Designing a minibinder for a PadR family transcriptional regulator

The target is a PadR family transcriptional regulator from a Candidatus Bathyarchaeota archaeon.

Target sequence: MSENTHSELRRRFVRSFLDLIVLRMLLDEPLWGYRIMSRMMEAYGIKVGPPVIYPLLESLESEGLLECNEIYEGKRKRKVYNTTPLGVEKIKQFADVLGEFSGSV

Starting binder, 78 residues: HLPPENEAIAQEAIKKLKVILDKIQIEGLYSEEIREEGIELMKTLWEVGKVPEDYYLALKNAPPSIFDDVLESYLMEL

Predicted structure:
């Protein structure tokens, strides 16, 4: 069986709203850049590389939608990101917009 | 699908890149010298066909604050 239209539309949706998808992901669990990329592949079958993800993370942080903290896994230092209350507000606005479109279709 | 000699060159470069990552993330040793060594090793990976050019360019253009994160991301794929 070939891949269905639903899966294709899901991937297009995720790619079109990558910033919001990442904000939602980082609300559930703080992650570092590699884990974000791995989770995108696991959840959506979408490969997102460093040239896309790191400028996105920087942009979201500069807007106050993400915050970045250094943590230690043993002696290894990592930068992890999590969604801020302002980021939650943007996710809520997105959900409202989606509700408008789904109700009018 | 690399020729054996290119695969051997690639594996040696990957080994050295892992050492660089540990120097930065475990030992806290980030310098222009360590950065340039990492960039040169990634360039080697591109030249022997192990990685596409954009891996090299992404690492070369990475700000100091995320250089190790970019490097780690690519190493985890390799």
């Amino acid at each position: 069986m070939s891949e269905n239209t639903h899966s294709e539309l899901r991937r297009r949706f995720v790619r079109s709203f990558l910033d919001l998808i990442v904000l939602r992901m980082l609300l559930d669990e703080p992650l570092w850049g590699y884990r974000i990329m791995s989770r995108m592949m696991e959840a959506y079958g979408i490969k997102v590389g460093p040239p896309v993800i790191y400028p996105l993370l920087e942009s979201l942080e500069s807007e106050g939608l993400l915050e970045c903290n250094e943590i230690y896994e043993g002696k290894r230092k990592r930068k992890v990101y999590n969604t801020t209350p302002l980021g939650v507000e943007k996710i809520k606005q997105f959900a409202d917009v989606l509700g408008e479109f789904s109700g009018s279709v | 699908h690399l020729p054996p000699e290119n695969e051997a060159i690639a594996q040696e470069a990957i080994k050295k890149l892992k050492v660089i990552l540990d120097k930065i993330q475990i030992e806290g040793l980030y310098s222009e010298e360590i950065r340039e060594e990492g960039i040169e090793l990634m360039k080697t990976l591109w030249e022997v066909g192990k990685v596409p050019e954009d891996y090299y360019l992404a690492l070369k253009n990475a700000p100091p604050s995320i250089f190790d994160d970019v490097l780690e991301s690519y190493l985890m794929e390799l």

No measurement backs the structures or binding outcomes here; all are computed predictions.

1. What is I26W/Y74V likely to do to the starting design's binding? Likely enhance it greatly. Trp26, in the binder's helix 1, leans on the target's Arg76 as isoleucine did, and Val74, in helix 4, takes over from tyrosine against the target's Pro50. Binder Asp54 and Tyr55 now reach target Pro51, with Tyr55 also on Pro50, although Asp22's salt bridge to target Arg76 and Gln25's backbone hydrogen bond to target Lys77 go. A smaller residue at 74 may let helix 3 settle onto the prolines, but neither swap is tested alone. This variant becomes the incumbent, the best design so far and the base for further swaps.

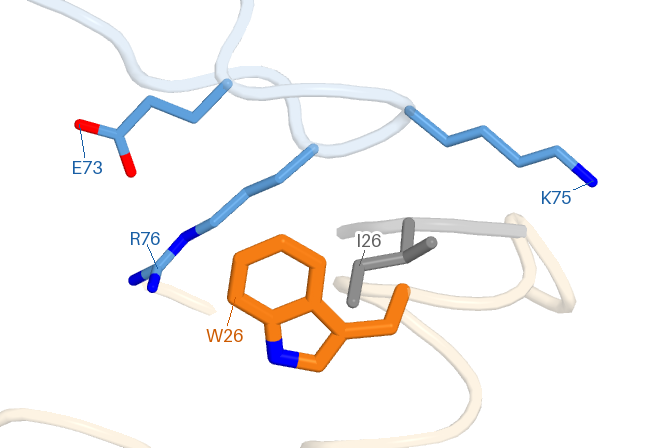
I26W beside target Glu73, Lys75 and Arg76, with the old side chain gray, the new one orange and target residues blue. Each close-up shows one of several predicted models, with close polar atoms joined by dashes; the text counts only contacts that most of the models share.

2. Does W26V/P63K/V74I leave binding unchanged? No, predicted binding goes up. Val26 and Ile74 keep their predecessors' partners, target Arg76 and Pro50, and Lys63, in a binder loop, only grazes target Glu58, as proline did. The binder's Asp22 and Gln25 recover their lost bonds and its Ser65 gains a backbone hydrogen bond to target Lys79, while its Glu72 loses a salt bridge to Arg76. Position 26 apparently needs no large ring. All three swaps pass into the new incumbent.

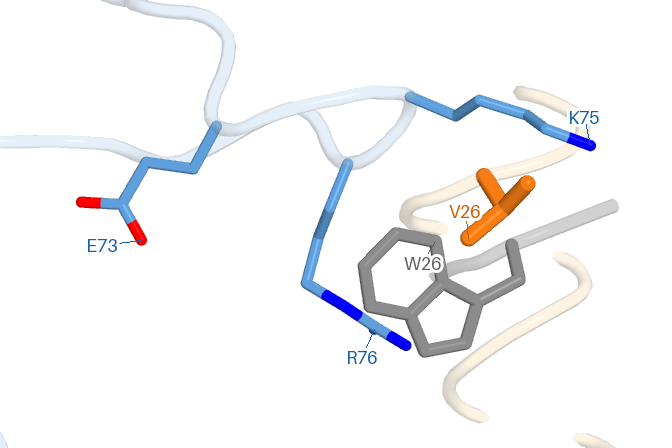
W26V with target Glu73, Lys75 and Arg76.

3. Does D69S/I74V weaken the interaction between binder and target? No, the modelled interaction tightens. Ser69, in helix 4, keeps aspartate's packing and backbone hydrogen bond with target Tyr54, and Val74 stays on target Pro50. Binder Glu77 gains contact with target Met37. A small neutral side chain may sit more easily than a charge beside the tyrosine ring, though the contacts change too little to say which swap helps. Both are kept in the new incumbent.

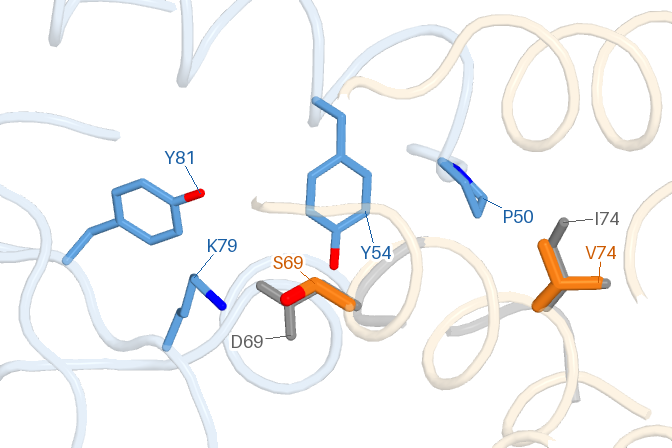
D69S/I74V with target Pro50, Tyr54, Lys79 and Tyr81.

4. Does K63P/S69D favour or disfavour binding? It is predicted to disfavour it, so the incumbent stays. Both swaps restore starting residues. Pro63 rests more fully on target Glu58 than lysine did, and Asp69 meets target Tyr54 just as serine did, so the contacts do not explain the drop. Charge might, since the binder loses a positive group near an acidic target residue and adds a negative one.

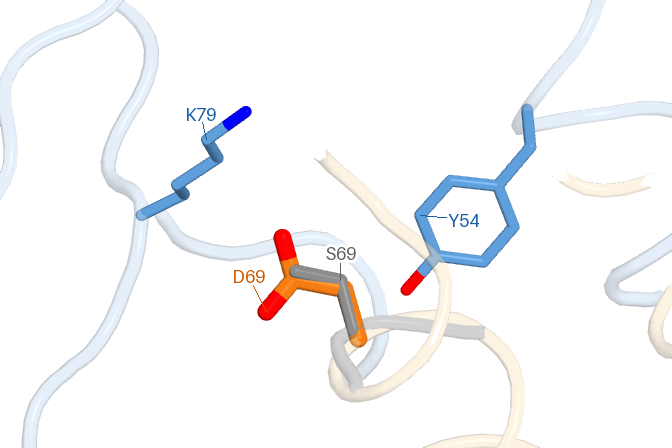
S69D with target Tyr54 and Lys79.

5. Does I66E/E72W strengthen the binder's hold on the target? No, predicted binding gets much weaker, and the variant cannot be placed on the target with confidence. In the incumbent, the loop residue Ile66 lies against target Tyr54 and Glu58, while Glu72 in helix 4 touches target Trp32 and forms a salt bridge with Arg78. Putting an acid beside Glu58 and taking one from Arg78 could each hurt, but there are no reliable new contacts to check.

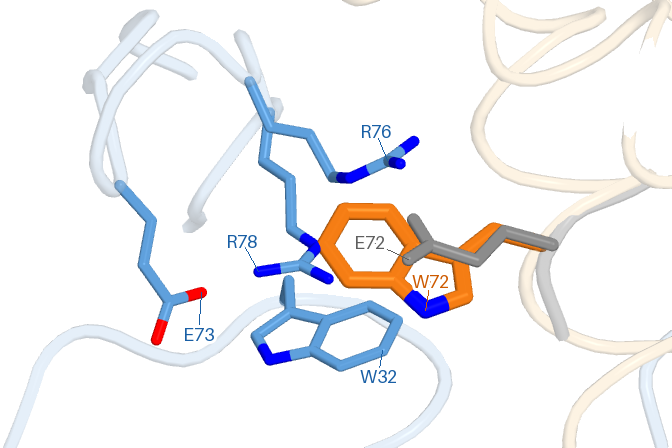
E72W with target Trp32, Glu73, Arg76 and Arg78, the variant laid onto the incumbent's pose.

6. What is Q25M/Y55F/E77H likely to do to binding? Likely diminish it sharply. Met25 lies along target Arg76 and Arg78 but lacks glutamine's hydrogen bond to Arg76. His77, near the end of helix 4, touches target Tyr34, Met37 and Pro50 but gives up the salt bridge to Lys47. Phe55 covers the target prolines as tyrosine did. Binder Ser73 also loses its hydrogen bond to the target's Tyr34 backbone. The added packing seems a poor trade for these polar bonds.

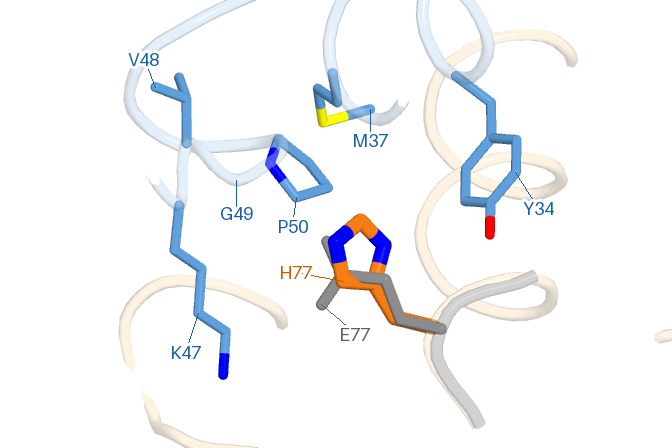
E77H with target Tyr34, Met37, Lys47 and Pro50.

7. Does Q25Y/E77W leave binding unchanged? No, predicted binding goes far down. Tyr25 still touches target Arg76 but loses the hydrogen bonds to it and to the Lys77 backbone. Trp77 spreads over target Met37, Lys47 and Pro50 without pairing with the lysine's charge. The binder's Asp22 and Val26 also let go of Arg76, and its Ile66 leaves target Tyr54. Despite a new salt bridge from binder Glu72 to Arg76, the bulky rings appear to unsettle the fit.

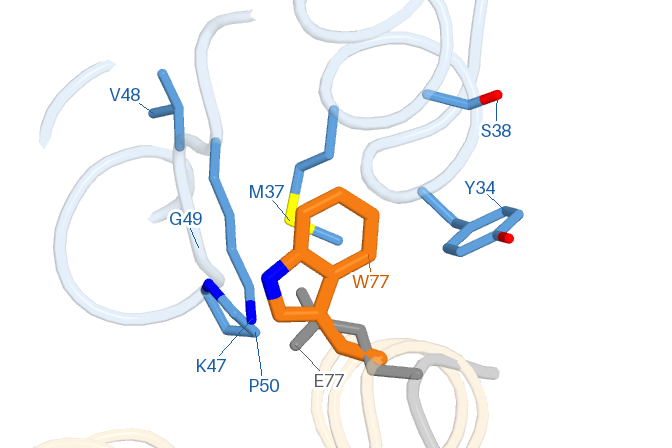
E77W with target Tyr34, Met37, Lys47 and Pro50.

8. Does Y55F/S69D/S73A weaken the interaction? Yes, it is expected to. Phe55 and Asp69 keep the old contacts. Ala73, in helix 4, touches target Met37, Pro50 and Tyr54 but has no hydroxyl to bond with Tyr54 or the Tyr34 backbone. Binder Lys63 gains a salt bridge to target Glu58, while Ile66 slips off its partners. The missing hydroxyl is a plausible cause, though S69D was also part of the weaker variant 4.

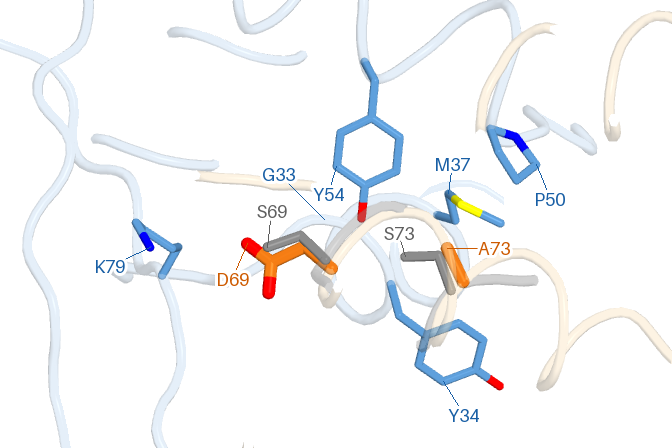
S73A/S69D with target Tyr34, Met37, Pro50, Tyr54 and Lys79.

9. Does L21I/V70D favour or disfavour binding? It strongly disfavours it in the prediction. Ile21, like leucine, hardly reaches target Arg76. Asp70, in helix 4, replaces valine's nonpolar contact with target Tyr54 by hydrogen bonds to that residue and the Gly33 backbone, while binder Ser73 loses its bond to the Tyr34 backbone. Stripping water from a carboxylate is costly, and the new bonds probably fail to repay it.

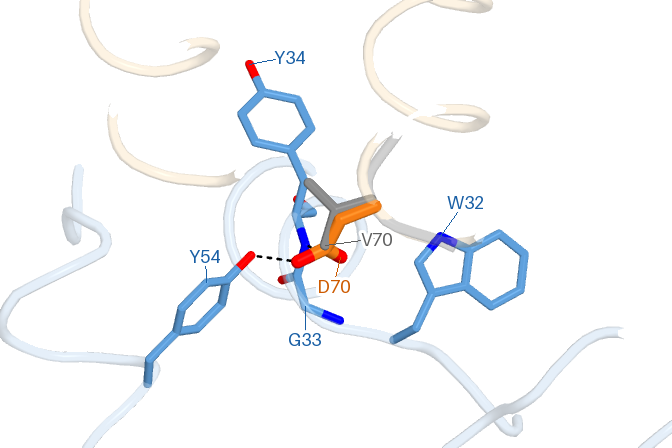
V70D with target Trp32, Gly33, Tyr34 and Tyr54, the old binder laid onto the new pose.

10. Does S73V/E77W strengthen the binder's hold? No, computed binding gets far weaker. Val73 presses against target Tyr34, Met37, Pro50 and Tyr54 but makes none of serine's hydrogen bonds. Trp77 finds no stable partner this time, forfeiting target Met37 and the Lys47 salt bridge. Binder Ser69 also loses its backbone bond to Tyr54. Helix 4 seems to need polar anchors more than extra hydrophobic surface here.

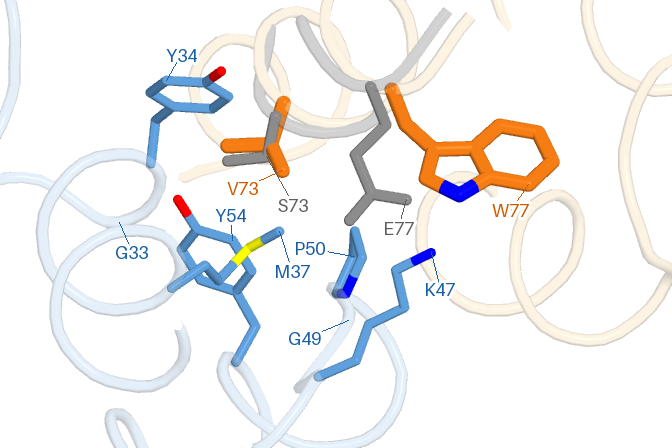
S73V/E77W with target Tyr34, Met37, Lys47, Pro50 and Tyr54.

11. What is Q25L/I66Y/E72D likely to do to binding? Likely diminish it a great deal. Leu25 stays against target Arg76 without the hydrogen bond, and Tyr66 keeps isoleucine's partners. The shorter Asp72 forms salt bridges with target Arg76 and Arg78 but no longer lies against Trp32 or Arg78. Binder Lys63 pairs with target Glu58, while Ser73 loses its Tyr34 bond and Glu77 leaves Met37. Extra charge pairs apparently cannot offset the lost hydrogen bonds and packing.

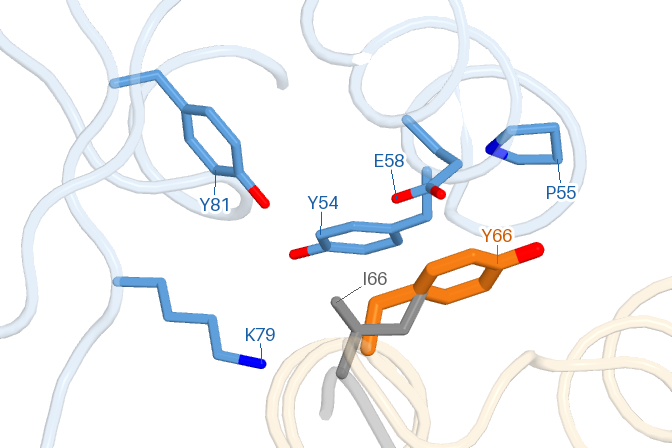
I66Y with target Tyr54, Pro55, Glu58, Lys79 and Tyr81.

12. Does A8E/D54S leave binding unchanged? Yes, predicted binding is about the same, and the incumbent stays. Binder position 8, in helix 1, has no lasting target contact with either residue. Ser54, in helix 3, touches target Pro51 as aspartate did, which suggests that this contact needs no charge.

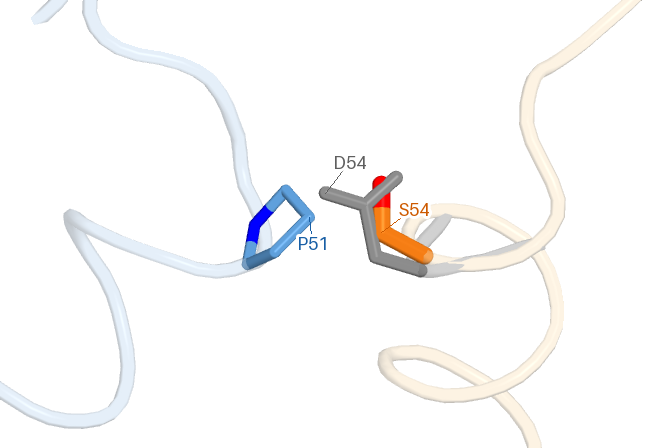
D54S with target Pro51.

13. Does E72A/E77R weaken the interaction? Yes, the modelled interaction weakens. Ala72 merely brushes target Trp32 and loses Arg78. Arg77 keeps target Met37 and hydrogen-bonds to the Val48 backbone, but brings a positive charge where glutamate paired with Lys47. Losing the acids that face these basic target residues is the likely cost, though their shares cannot be separated.

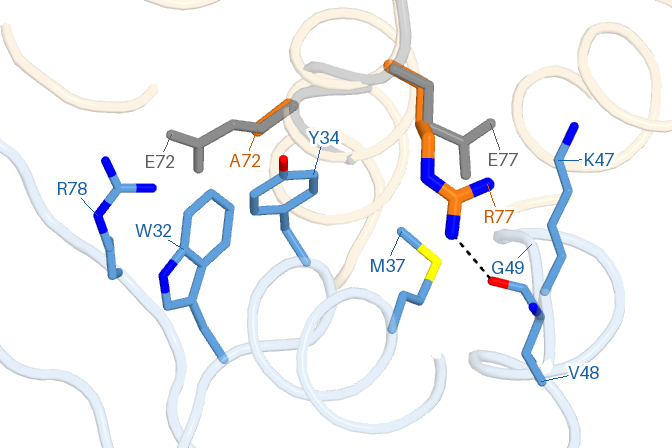
E72A/E77R with target Trp32, Met37, Lys47, Val48 and Arg78.

14. Does L21F/M76L/E77T favour or disfavour binding? It is predicted to disfavour it heavily. Phe21 gains contact with target Arg76, and Leu76, in the binder's helix 4, adds target Trp32 to methionine's contact with Tyr34. However, Thr77 only skims target Tyr34 and Met37 and loses the Lys47 salt bridge. Binder Gln25 also leaves Arg76 and bonds differently to the target's Lys77 backbone, perhaps displaced by the phenylalanine.

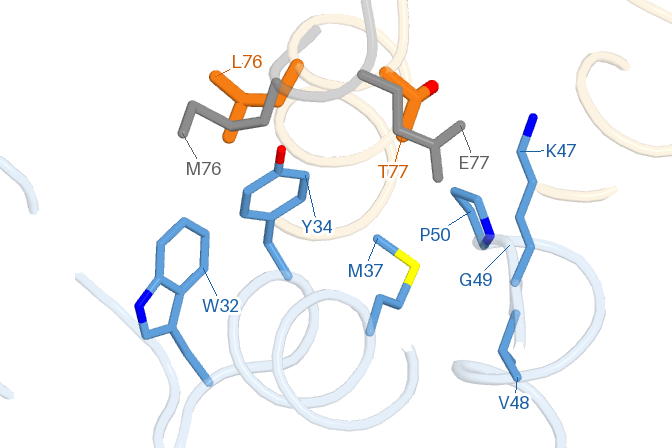
M76L/E77T with target Trp32, Tyr34, Met37 and Lys47.

15. Does Q25S/D54E/I66R strengthen the binder's hold? No, predicted binding gets weaker. Ser25 keeps the hydrogen bonds to target Arg76 and Lys77 but not the packing on Arg76, and Glu54 stays on target Pro51. Arg66 abandons target Tyr54 and Glu58 for a salt bridge with Glu61. Binder Lys63 pairs with Glu58, and Ser73 loses its Tyr34 bond. Surface salt bridges may be worth less than the snug contacts given up.

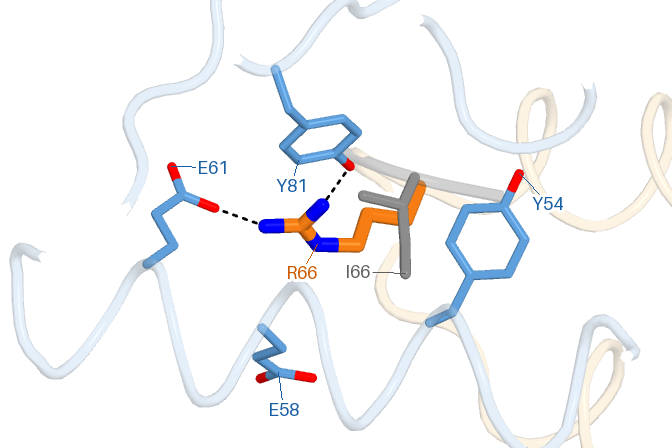
I66R with target Tyr54, Glu58, Glu61 and Tyr81.

16. What is A58L/S73Q likely to do to binding? Likely diminish it substantially. Leu58, in helix 3, extends alanine's contact with target Pro51 to Pro50, Tyr54 and Pro55. Gln73 keeps the bond to the target's Tyr34 backbone and touches more residues, but no longer hydrogen-bonds to Tyr54. The binder's Ile66 and Ser69 lose Tyr54 altogether, suggesting that the larger side chains wedge the surfaces apart.

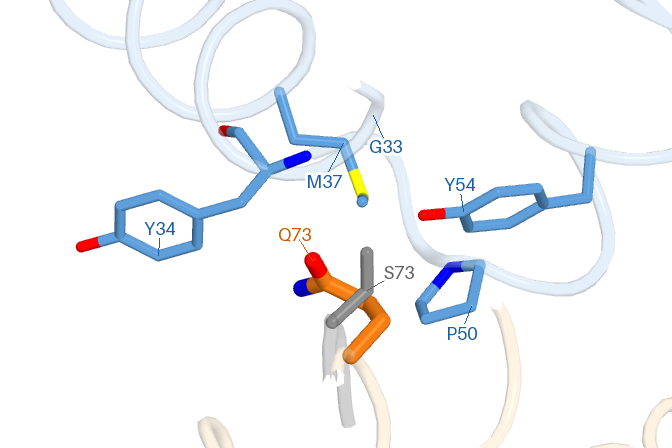
S73Q with target Gly33, Tyr34, Met37, Pro50 and Tyr54.

17. Does Q25G/D54I leave binding unchanged? No, computed binding drops steeply. Gly25 keeps the backbone bond to target Lys77 but has no side chain for Arg76, and glycine tends to loosen a helix. Ile54 still touches target Pro51. Binder Leu21 picks up packing and a backbone hydrogen bond with Arg76, while Ser73 loses its Tyr34 bond. Losing glutamine is a plausible cause, though isoleucine may contribute.

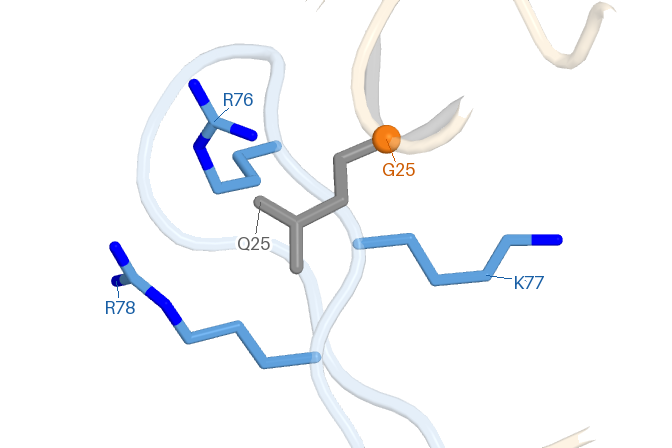
Q25G with target Arg76, Lys77 and Arg78.

The best design overall is variant 3, which carries I26V/P63K/D69S/Y74V relative to the start. It has a confidently modelled interface and is predicted to bind far better than the starting design.

Final sequence: HLPPENEAIAQEAIKKLKVILDKIQVEGLYSEEIREEGIELMKTLWEVGKVPEDYYLALKNAKPSIFDSVLESVLMEL

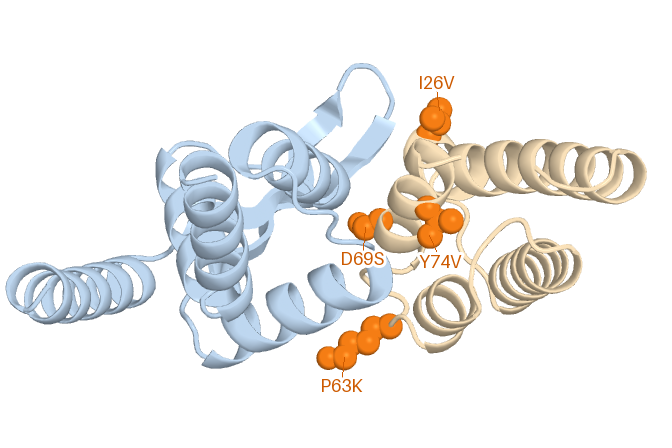
The whole final complex, with the target pale blue, the binder pale orange and side chains that differ from the start as orange spheres.

What does this target want from a binder? The predictions favour compact side chains around its Pro50, Pro51 and Tyr54, with polar anchors on either side, though every inference comes from swaps made in combination. On the binder, that means nonpolar Ile66 and Val70 and small Ser69 against target Tyr54, with Ser73 hydrogen-bonding to that tyrosine and the Tyr34 backbone. The binder's Tyr55, Ala58 and Val74 cover the prolines, and its Met76 rests on Tyr34.

For the target's basic residues, the predictions favour binder Glu72 at Arg78, Glu77 at Lys47, and Gln25 holding Arg76 and the Lys77 backbone. Binder Asp22 and Val26 also meet Arg76, while Ser65 and Asp68 meet Lys79. Lys63 belongs to the favoured design although it scarcely touches the target, and binder positions 8 and 54 tolerate glutamate and serine, respectively.

The predictions count against extra bulk at binder positions 58 and 73, charge at 66 or 70, and giving up Gln25, Glu72, Ser73 or Glu77 for more packing. A side chain that touches more of this target often accompanies weaker predicted binding when established polar bonds are lost along the way.